Engineer: The target is a ricin B lectin domain-containing protein from Amanita thiersii Skay4041: MSESLQSGHYFIYHGNDLVGRDRREDRSLLPKHIFNKTDDKEPQWTIEALHDGRYKLYARGSPTGVEKGHVVAFLINQARAEEWHITPIRGLKGEYEISSGSKAFWEVSEPGKHSMIKAVPSTGRPEKETIPNPRFIFKIVAVPVGHEE

The starting antibody Fv, with its heavy chain (HC) and light chain (LC) each numbered sequentially, is: VH: EVQLQESGPSLVKPSQTLSLTCSVTGDSVSSDWWSWIRKFPGNKLEYMGYIDDDGSTYYHPSLKSRISITRDTSKNQYYLQLNSVTTEDTATYYCASGSEEVWGAGTTVTVSS VL: DIVLTQSPATLSVTPGDSVSLSCRASQSIKWSLHWYQQKSHESPRLLIKYTLLTVSGIPSRFSGSGSGTDFTLSINSVETEDFGMYFCQQVKTSNRTFGGGTKLEIK

The two are predicted to dock like this:
Amino acid sequence: MSESLQSGHYFIYHGNDLVGRDRREDRSLLPKHIFNKTDDKEPQWTIEALHDGRYKLYARGSPTGVEKGHVVAFLINQARAEEWHITPIRGLKGEYEISSGSKAFWEVSEPGKHSMIKAVPSTGRPEKETIPNPRFIFKIVAVPVGHEE
Amino acid sequence: EVQLQESGPSLVKPSQTLSLTCSVTGDSVSSDWWSWIRKFPGNKLEYMGYIDDDGSTYYHPSLKSRISITRDTSKNQYYLQLNSVTTEDTATYYCASGSEEVWGAGTTVTVSS
Amino acid sequence: DIVLTQSPATLSVTPGDSVSLSCRASQSIKWSLHWYQQKSHESPRLLIKYTLLTVSGIPSRFSGSGSGTDFTLSINSVETEDFGMYFCQQVKTSNRTFGGGTKLEIK
Repeated sequence: MSESLQSGHYFIYHGNDLVGRDRREDRSLLPKHIFNKTDDKEPQWTIEALHDGRYKLYARGSPTGVEKGHVVAFLINQARAEEWHITPIRGLKGEYEISSGSKAFWEVSEPGKHSMIKAVPSTGRPEKETIPNPRFIFKIVAVPVGHEE
Repeated sequence: EVQLQESGPSLVKPSQTLSLTCSVTGDSVSSDWWSWIRKFPGNKLEYMGYIDDDGSTYYHPSLKSRISITRDTSKNQYYLQLNSVTTEDTATYYCASGSEEVWGAGTTVTVSS
Repeated sequence: DIVLTQSPATLSVTPGDSVSLSCRASQSIKWSLHWYQQKSHESPRLLIKYTLLTVSGIPSRFSGSGSGTDFTLSINSVETEDFGMYFCQQVKTSNRTFGGGTKLEIK
């Protein structure tokens, strides 16, 4: 049985690496990249479940989407943000693919390293019954109740 | 926190049936799939089979004529039965969660006359 | 059936060394490979699932790589607690076949 995520606060991982915005960012209002193995020790995400089963994902209050083949947080022009699909991986509890329709899938291109999360077309992606390439698998873990920053 | 513990005899005679129990705590046996694995003398591991959340089973082809994996959801346990054992079935037997992230401590079974 | 061949059979190292353990599959399993550690008198411990996804609680010095038929478990700066047996396991088919293991021992 697949598990739908509720609206709330979460950590996102690839393996054991935290995914999110870096703490060290330039001070511009340009879109901010999302990184695997971010230098932020507690990169909390806000996930908002939508009525149609899709999600908005907010990094440090900014909604995320795609720019130039990368997943980014929009500090301004937030209408550019995506409504993401978060698809459970069959046989892997708490593990998901994150995508915008069939066009843009979150990908860790350099597993185990600090690297920007790409948004790539899913050409040749495994069907539902096969285990997808682990570069596209993310673990999403609820932040414990009562944790506030 | 899921925990698994094997129990059963440590000595079984050839041609008899080996029966082991895995007791599950911290999760329902009906909410996941569950495995039996054994380790032979000489450090060879063999995946024996599983029971799925709906009660269906998979068995390794080399064992399919002799093996049965069942469960009792009211006791939160699942079981291994291996018929017609020989000395080649001497091994340490493990139960494990389907993801194989949680293992029992193992129980050593010797098949000897 | 898919055969997994691990090499070397034994690897002798000094704590602080970095090592790589090899697992080769007889046919492509894409990325469906798990790595385990087993110390004396302990149950196997899953280190890495699906080639590169490190399991919760596993030290960052462990990493996995490869695809298809050739796979590697890497341990950066081996610690004394790392000595023991290492097994790979294919999980593409329901047989879920294990390799023969590599013994990591102190030099």

Analyst: Every structure and binding verdict here is computed, not measured.

Engineer: Is HC p.Asp27Tyr + LC p.Leu52Trp favourable or unfavourable for binding?

Analyst: Strongly unfavourable, by prediction. In the starting design, HC Asp27 grazes target Lys93, and LC Leu52 rests against target Pro111 and Pro134. The mutant cannot be placed reliably. Tryptophan may crowd those prolines, but the substitutions are not separated. The start remains the incumbent.

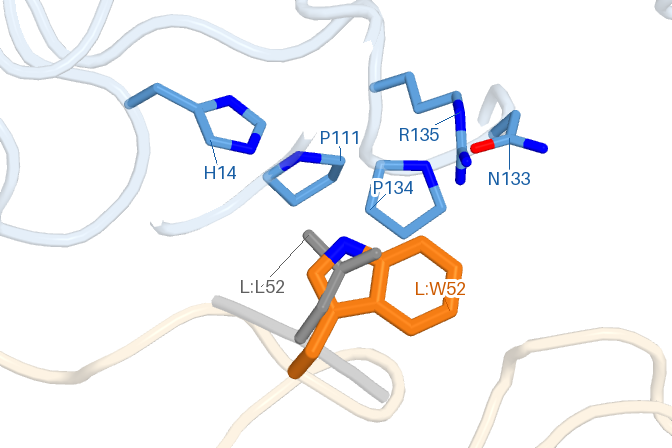
LC p.Leu52Trp, old side chain gray and new orange, with target residues including Pro111 and Pro134 in blue. Here and below, any dashes link polar atoms that lie close in one sampled model; the text goes by what most predictions agree on, which may be fewer bonds.

Engineer: Would HC p.Asp27Tyr + LC p.Tyr50Val + LC p.Leu52Phe beat the incumbent?

Analyst: Probably not; they are predicted to be even, so the incumbent stays. HC Tyr27 leans on target Lys93, LC Val50 keeps tyrosine's contacts with target Leu92, Ile131 and Pro134, and LC Phe52 keeps both prolines. Elsewhere, hydrogen bonds to target Pro132 and Lys139 go, while one to Asn16 appears. HC Tyr27 seems tolerable, which casts suspicion on the earlier tryptophan.

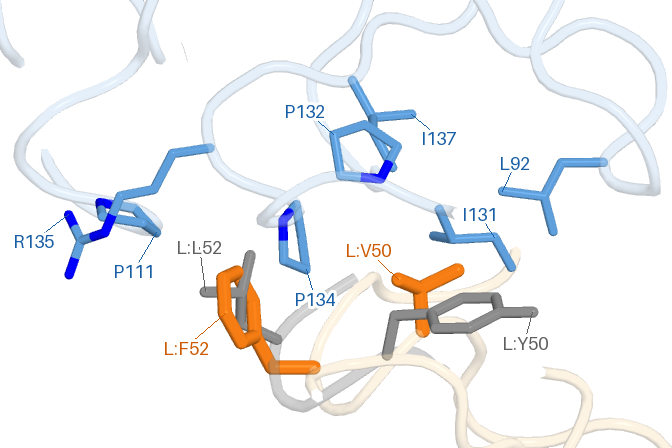
LC p.Tyr50Val + LC p.Leu52Phe near target Leu92, Pro111, Ile131 and Pro134.

Engineer: I'm deciding whether to order LC p.Leu52Ile. Better or worse?

Analyst: Better; predicted binding improves, making it the incumbent. Isoleucine meets the same prolines, but salt bridges form from HC Asp52 to target Arg90 and from LC Lys92 to target Glu129. LC Leu53 also reaches target Gly15. Perhaps the changed branching seats the antibody slightly differently.

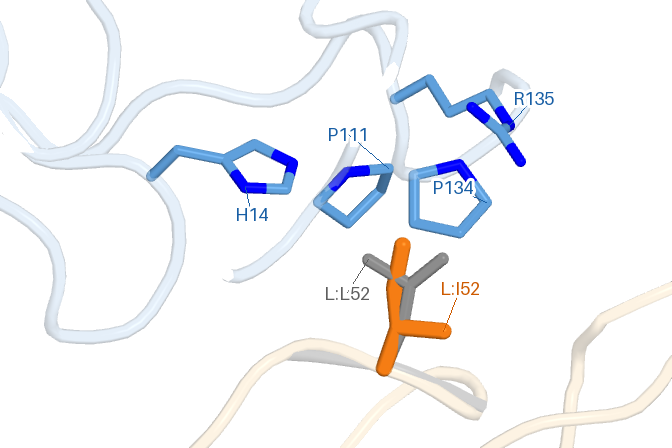
LC p.Leu52Ile beside target His14, Pro111, Pro134 and Arg135.

Engineer: Quick check on HC p.Asp52Glu + LC p.Tyr50Trp: gain, loss or wash?

Analyst: A large predicted loss, with no trustworthy binding arrangement. Glutamate lengthens the side chain that pairs with target Arg90, and tryptophan enlarges the one against target Leu92, Ile131 and Pro134. Either could spoil the fit, and neither is kept.

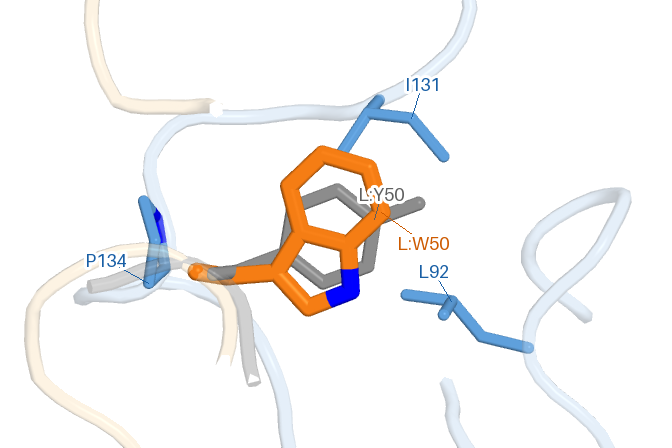
LC p.Tyr50Trp beside target Leu92, Ile131 and Pro134.

Engineer: Is LC p.Ser94Asn favourable?

Analyst: It is predicted to be unfavourable, so serine stays. Neither residue holds a target contact, but nearby LC Lys92 loses its salt bridge to target Glu129. An indirect effect on CDR-L3 is plausible.

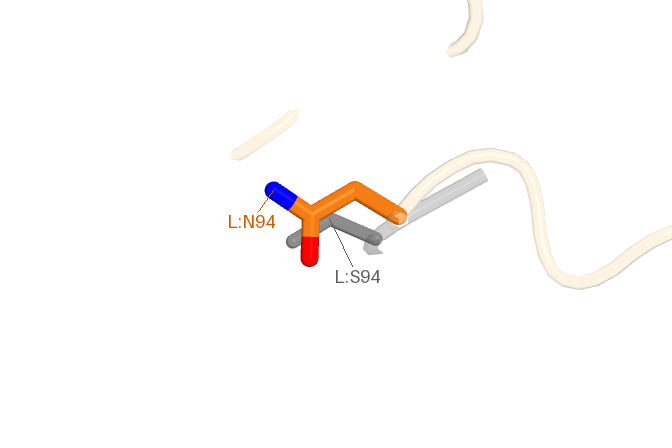
LC p.Ser94Asn, with no target residue close enough to draw.

Engineer: If HC p.Asp54Thr + HC p.Glu101Gly were built, would it outbind the incumbent?

Analyst: Most likely yes, as modelled, and both substitutions carry forward. Neither position engages the target before or after, and HC Asp52 loses its bridge to target Arg90. The contacts don't explain the gain.

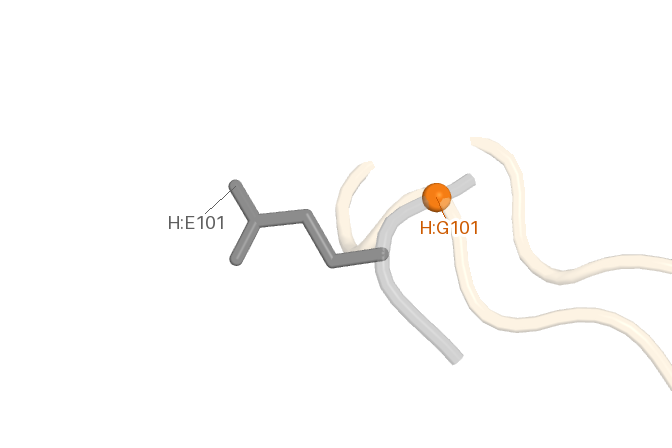
HC p.Glu101Gly, with no target residue within drawing range.

Engineer: Does HC p.Asp32Thr + HC p.Trp33Tyr + HC p.Ser99Trp bind better or worse?

Analyst: Neither; it is predicted to be about the same, and is set aside. HC Trp99 covers target Gly91, Leu92 and Lys93, where serine meets only Lys93. However, HC position 32 lets go of that lysine, position 33 loses a faint touch on target Gly91, and HC Asp27 loses its salt bridge to target Lys93. Gains and losses may cancel.

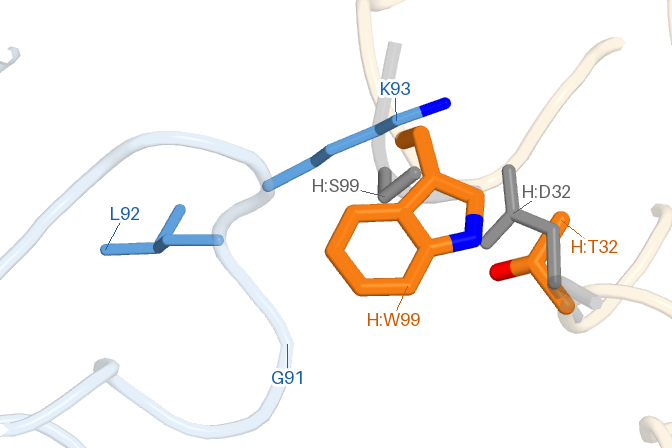
HC p.Ser99Trp + HC p.Asp32Thr near target Gly91, Leu92 and Lys93.

Engineer: HC p.Ser31Arg + LC p.Ile52Trp: gain, loss or wash?

Analyst: A heavy predicted loss, leaving the incumbent in place. HC Ser31 has a backbone hydrogen bond to target Lys93, and LC Ile52 lies against the two prolines, but the mutant yields no dependable complex. Tryptophan is again a suspect, though arginine beside a lysine could also be repelled.

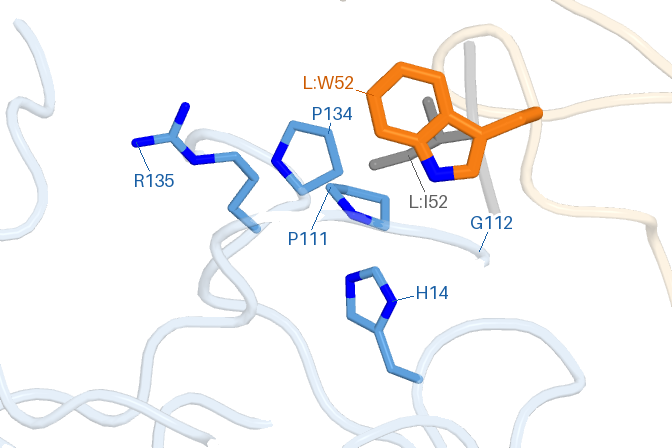
LC p.Ile52Trp near target His14, Pro111 and Pro134.

Engineer: How favourable is HC p.Asp32Ile + HC p.Glu100Asn + LC p.Lys49Gln?

Analyst: The prediction is very unfavourable, so none is kept. The mutant's placement is too uncertain to read contacts. It removes two acidic residues near target Lys93, plus the framework lysine that forms a salt bridge with target Glu95. Lost charge complementarity is a reasonable guess.

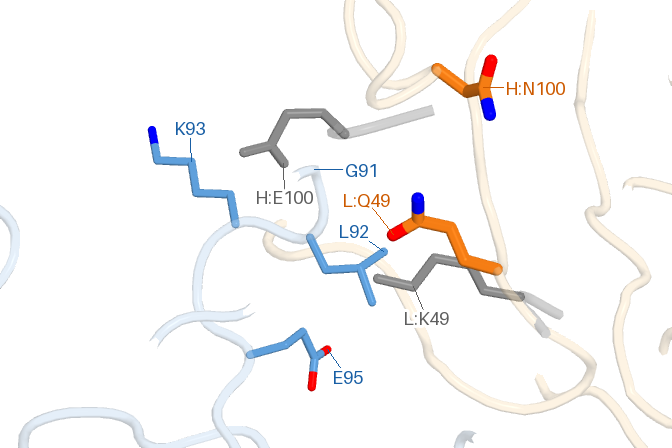
LC p.Lys49Gln + HC p.Glu100Asn near target Lys93 and Glu95.

Engineer: Would HC p.Tyr58Ala + HC p.Gly98Glu + LC p.Lys92Tyr beat the incumbent?

Analyst: Most likely, yes; the prediction makes it the new incumbent. LC position 92 trades its bridge to target Glu129 for contact with Ile131, so that bridge looks dispensable. Neither HC site holds the target, yet HC Trp33 settles against target Arg90 and Gly91, and HC Asp52 regains its Arg90 bridge. LC Trp31 releases target Pro132, and LC Tyr50 releases Ile131. The grip seems to shift toward the HC, with no single substitution clearly responsible.

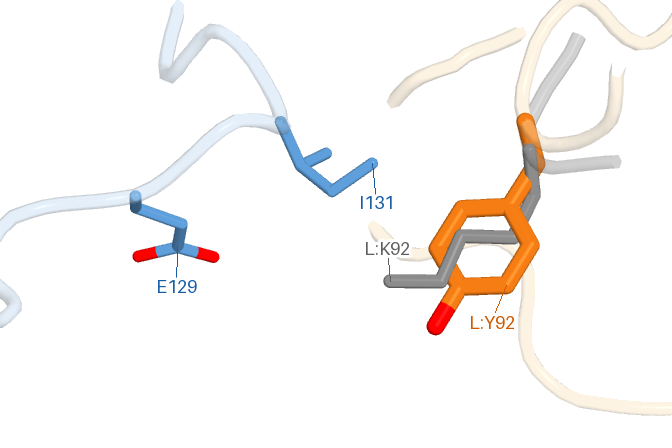
LC p.Lys92Tyr beside target Glu129 and Ile131.

Engineer: Before I order HC p.Ser30Ala + LC p.Tyr50Ile + LC p.Ile52Leu, is it better or worse?

Analyst: Better in predicted binding, and all three carry forward. LC Ile50 meets target Leu92, Ile131 and Pro134, whereas the tyrosine has Pro132 in place of Ile131. Restored LC Leu52 keeps both prolines, and HC position 30 stays out of contact. LC Lys30 and Tyr92 lose target Ile131. A compact hydrophobe at LC 50 may suit this nonpolar patch, but the credit is shared.

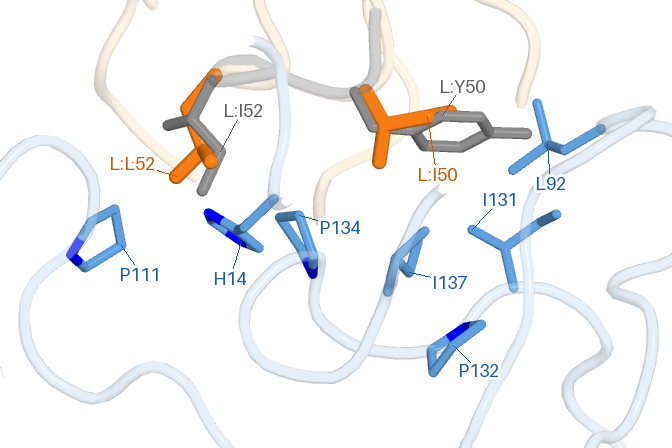
LC p.Tyr50Ile + LC p.Ile52Leu near target Leu92, Pro111, Ile131 and Pro134.

Engineer: Gain, loss or wash for LC p.Ile50Leu?

Analyst: A predicted loss, so isoleucine stays. Leucine keeps target Ile131 and Pro134 but misses Leu92, while LC Thr54 trades packing against target Asn16 for a hydrogen bond to its backbone. Since these side chains are isomers, shape probably matters more than size here.

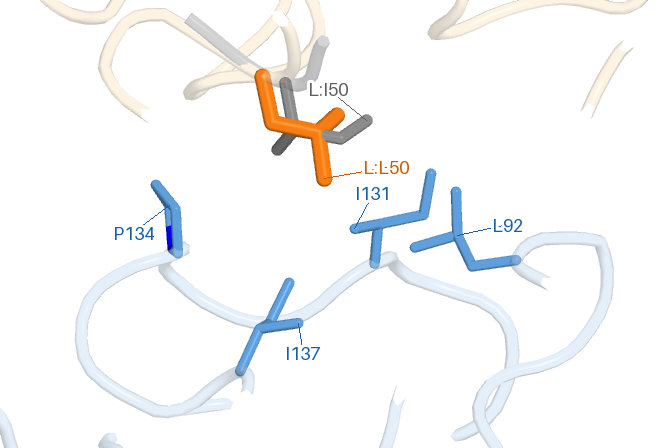
LC p.Ile50Leu beside target Leu92, Ile131 and Pro134.

Engineer: Is LC p.Ile50Tyr + LC p.Tyr92Lys favourable or unfavourable?

Analyst: Unfavourable, as computed, and not adopted. LC Tyr50 reaches the same partners as isoleucine, and LC Trp31 regains target Pro132. LC Lys92, replacing a tyrosine that no longer makes contact, only brushes target Glu129. The contacts offer no clear explanation.

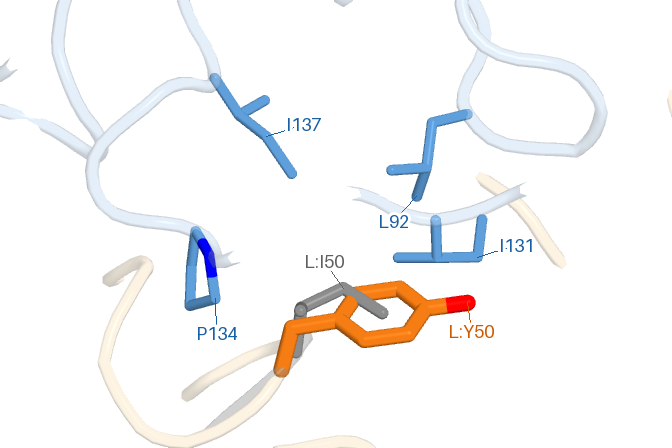
LC p.Ile50Tyr near target Leu92, Ile131, Pro134 and Ile137.

Engineer: Would HC p.Trp33Tyr + HC p.Thr54Asp + LC p.Ile50Tyr overtake the incumbent?

Analyst: Probably not; it is predicted to fall far short. HC Tyr33 keeps tryptophan's contacts and adds a hydrogen bond to target Arg90, which also gains salt bridges from HC Asp53 and Asp54. LC Ser56 bonds to target Lys139. But LC Tyr50 exchanges target Ile131 for Pro132, and LC Thr54 loses its backbone bond to target Asn16. The extra polar contacts, which cost water to form, may not offset a poorer LC fit.

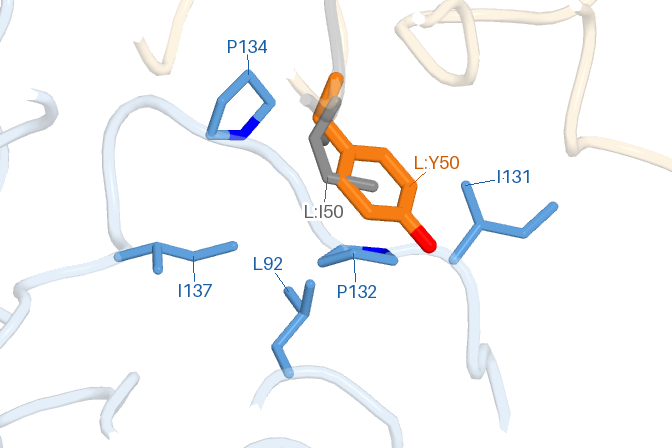
LC p.Ile50Tyr near target Leu92, Ile131, Pro132 and Pro134.

Engineer: Should I expect better or worse binding from HC p.Asp32Trp + HC p.Ser99Trp?

Analyst: Much worse, by prediction, so the incumbent holds. Both original residues sit against target Lys93. HC Trp32 spreads across target Met1, Gly91, Leu92 and Lys93, while HC Trp99 meets Gly91 and Ile131 instead. HC Ser31 loses its hydrogen bond to that lysine. Since Trp99 is tolerated in the earlier mutant, Trp32 or the paired bulk may be the problem.

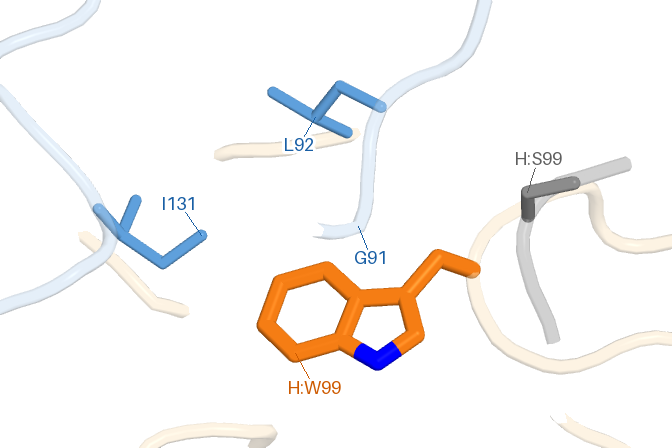
HC p.Ser99Trp near target Gly91, Leu92 and Ile131, with the old binder laid onto the new pose.

Engineer: Quick check on HC p.Ala30Met + HC p.Ser31Trp + HC p.Asp53His: gain, loss or wash?

Analyst: A large predicted loss. HC Trp31 gives up serine's hydrogen bond to target Lys93 and lies against target Met1, which the previously unengaged HC position 30 now skims. HC position 53 stays out of contact. The target's terminus is plausibly a poor substitute for the lysine, although no substitution is isolated.

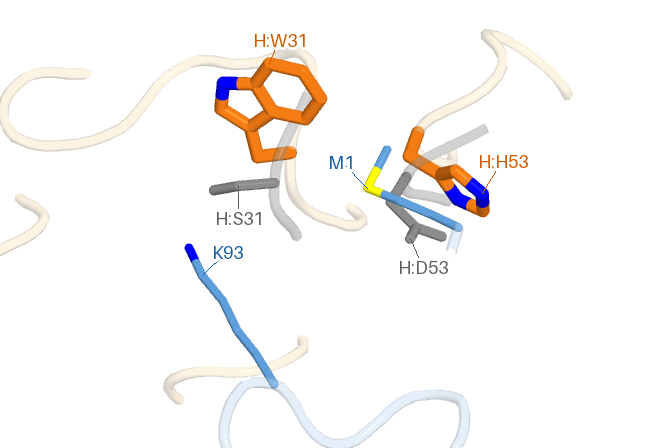
HC p.Ser31Trp + HC p.Asp53His with target Met1 and Lys93.

Engineer: Which design is best overall?

Analyst: The incumbent, with a confidently modelled interface and far better predicted binding than the start. It carries HC p.Ser30Ala + HC p.Asp54Thr + HC p.Tyr58Ala + HC p.Gly98Glu + HC p.Glu101Gly + LC p.Tyr50Ile + LC p.Lys92Tyr. Its sequence is: VH: EVQLQESGPSLVKPSQTLSLTCSVTGDSVASDWWSWIRKFPGNKLEYMGYIDDTGSTAYHPSLKSRISITRDTSKNQYYLQLNSVTTEDTATYYCASESEGVWGAGTTVTVSS VL: DIVLTQSPATLSVTPGDSVSLSCRASQSIKWSLHWYQQKSHESPRLLIKITLLTVSGIPSRFSGSGSGTDFTLSINSVETEDFGMYFCQQVYTSNRTFGGGTKLEIK

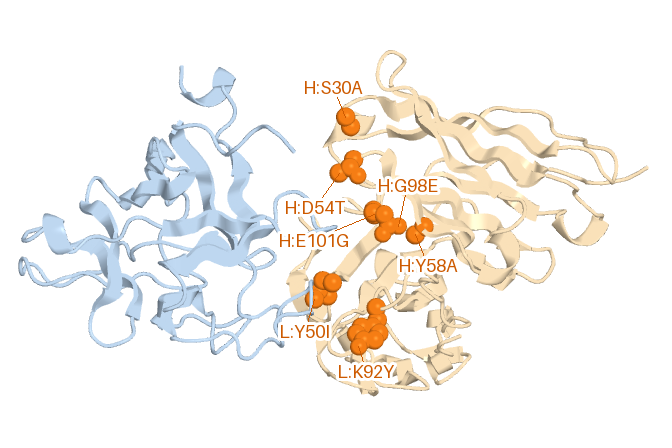
The final complex, target pale blue and binder pale orange, with side chains that differ from the start as orange spheres.

Engineer: What does this target want from a binder?

Analyst: The predictions favor moderately sized hydrophobes in CDR-L2, around target Pro134. That means isoleucine at LC 50, spanning target Leu92, Ile131 and Pro134, and leucine or isoleucine at LC 52, against target Pro111 and Pro134. Alongside them, LC Leu53 covers target His14, Gly15 and Ile137, LC Thr54 bonds to the backbone of target Asn16, and LC Trp31 meets target Asn133 and Pro134.

They also favor keeping small polar or acidic residues around target Lys93, namely HC Asp27, Ser31, Asp32 and Ser99. HC Trp33 lies against target Arg90 and Gly91, while LC Lys49 and Lys30 pair with target Glu95 and Glu129.

They disfavor leucine at LC 50 and asparagine at LC 94. Tryptophan at LC 50 or 52, or at HC 31 or 32, also looks worth avoiding, though it only ever appears with other substitutions. Added contacts alone do not ensure better predicted binding.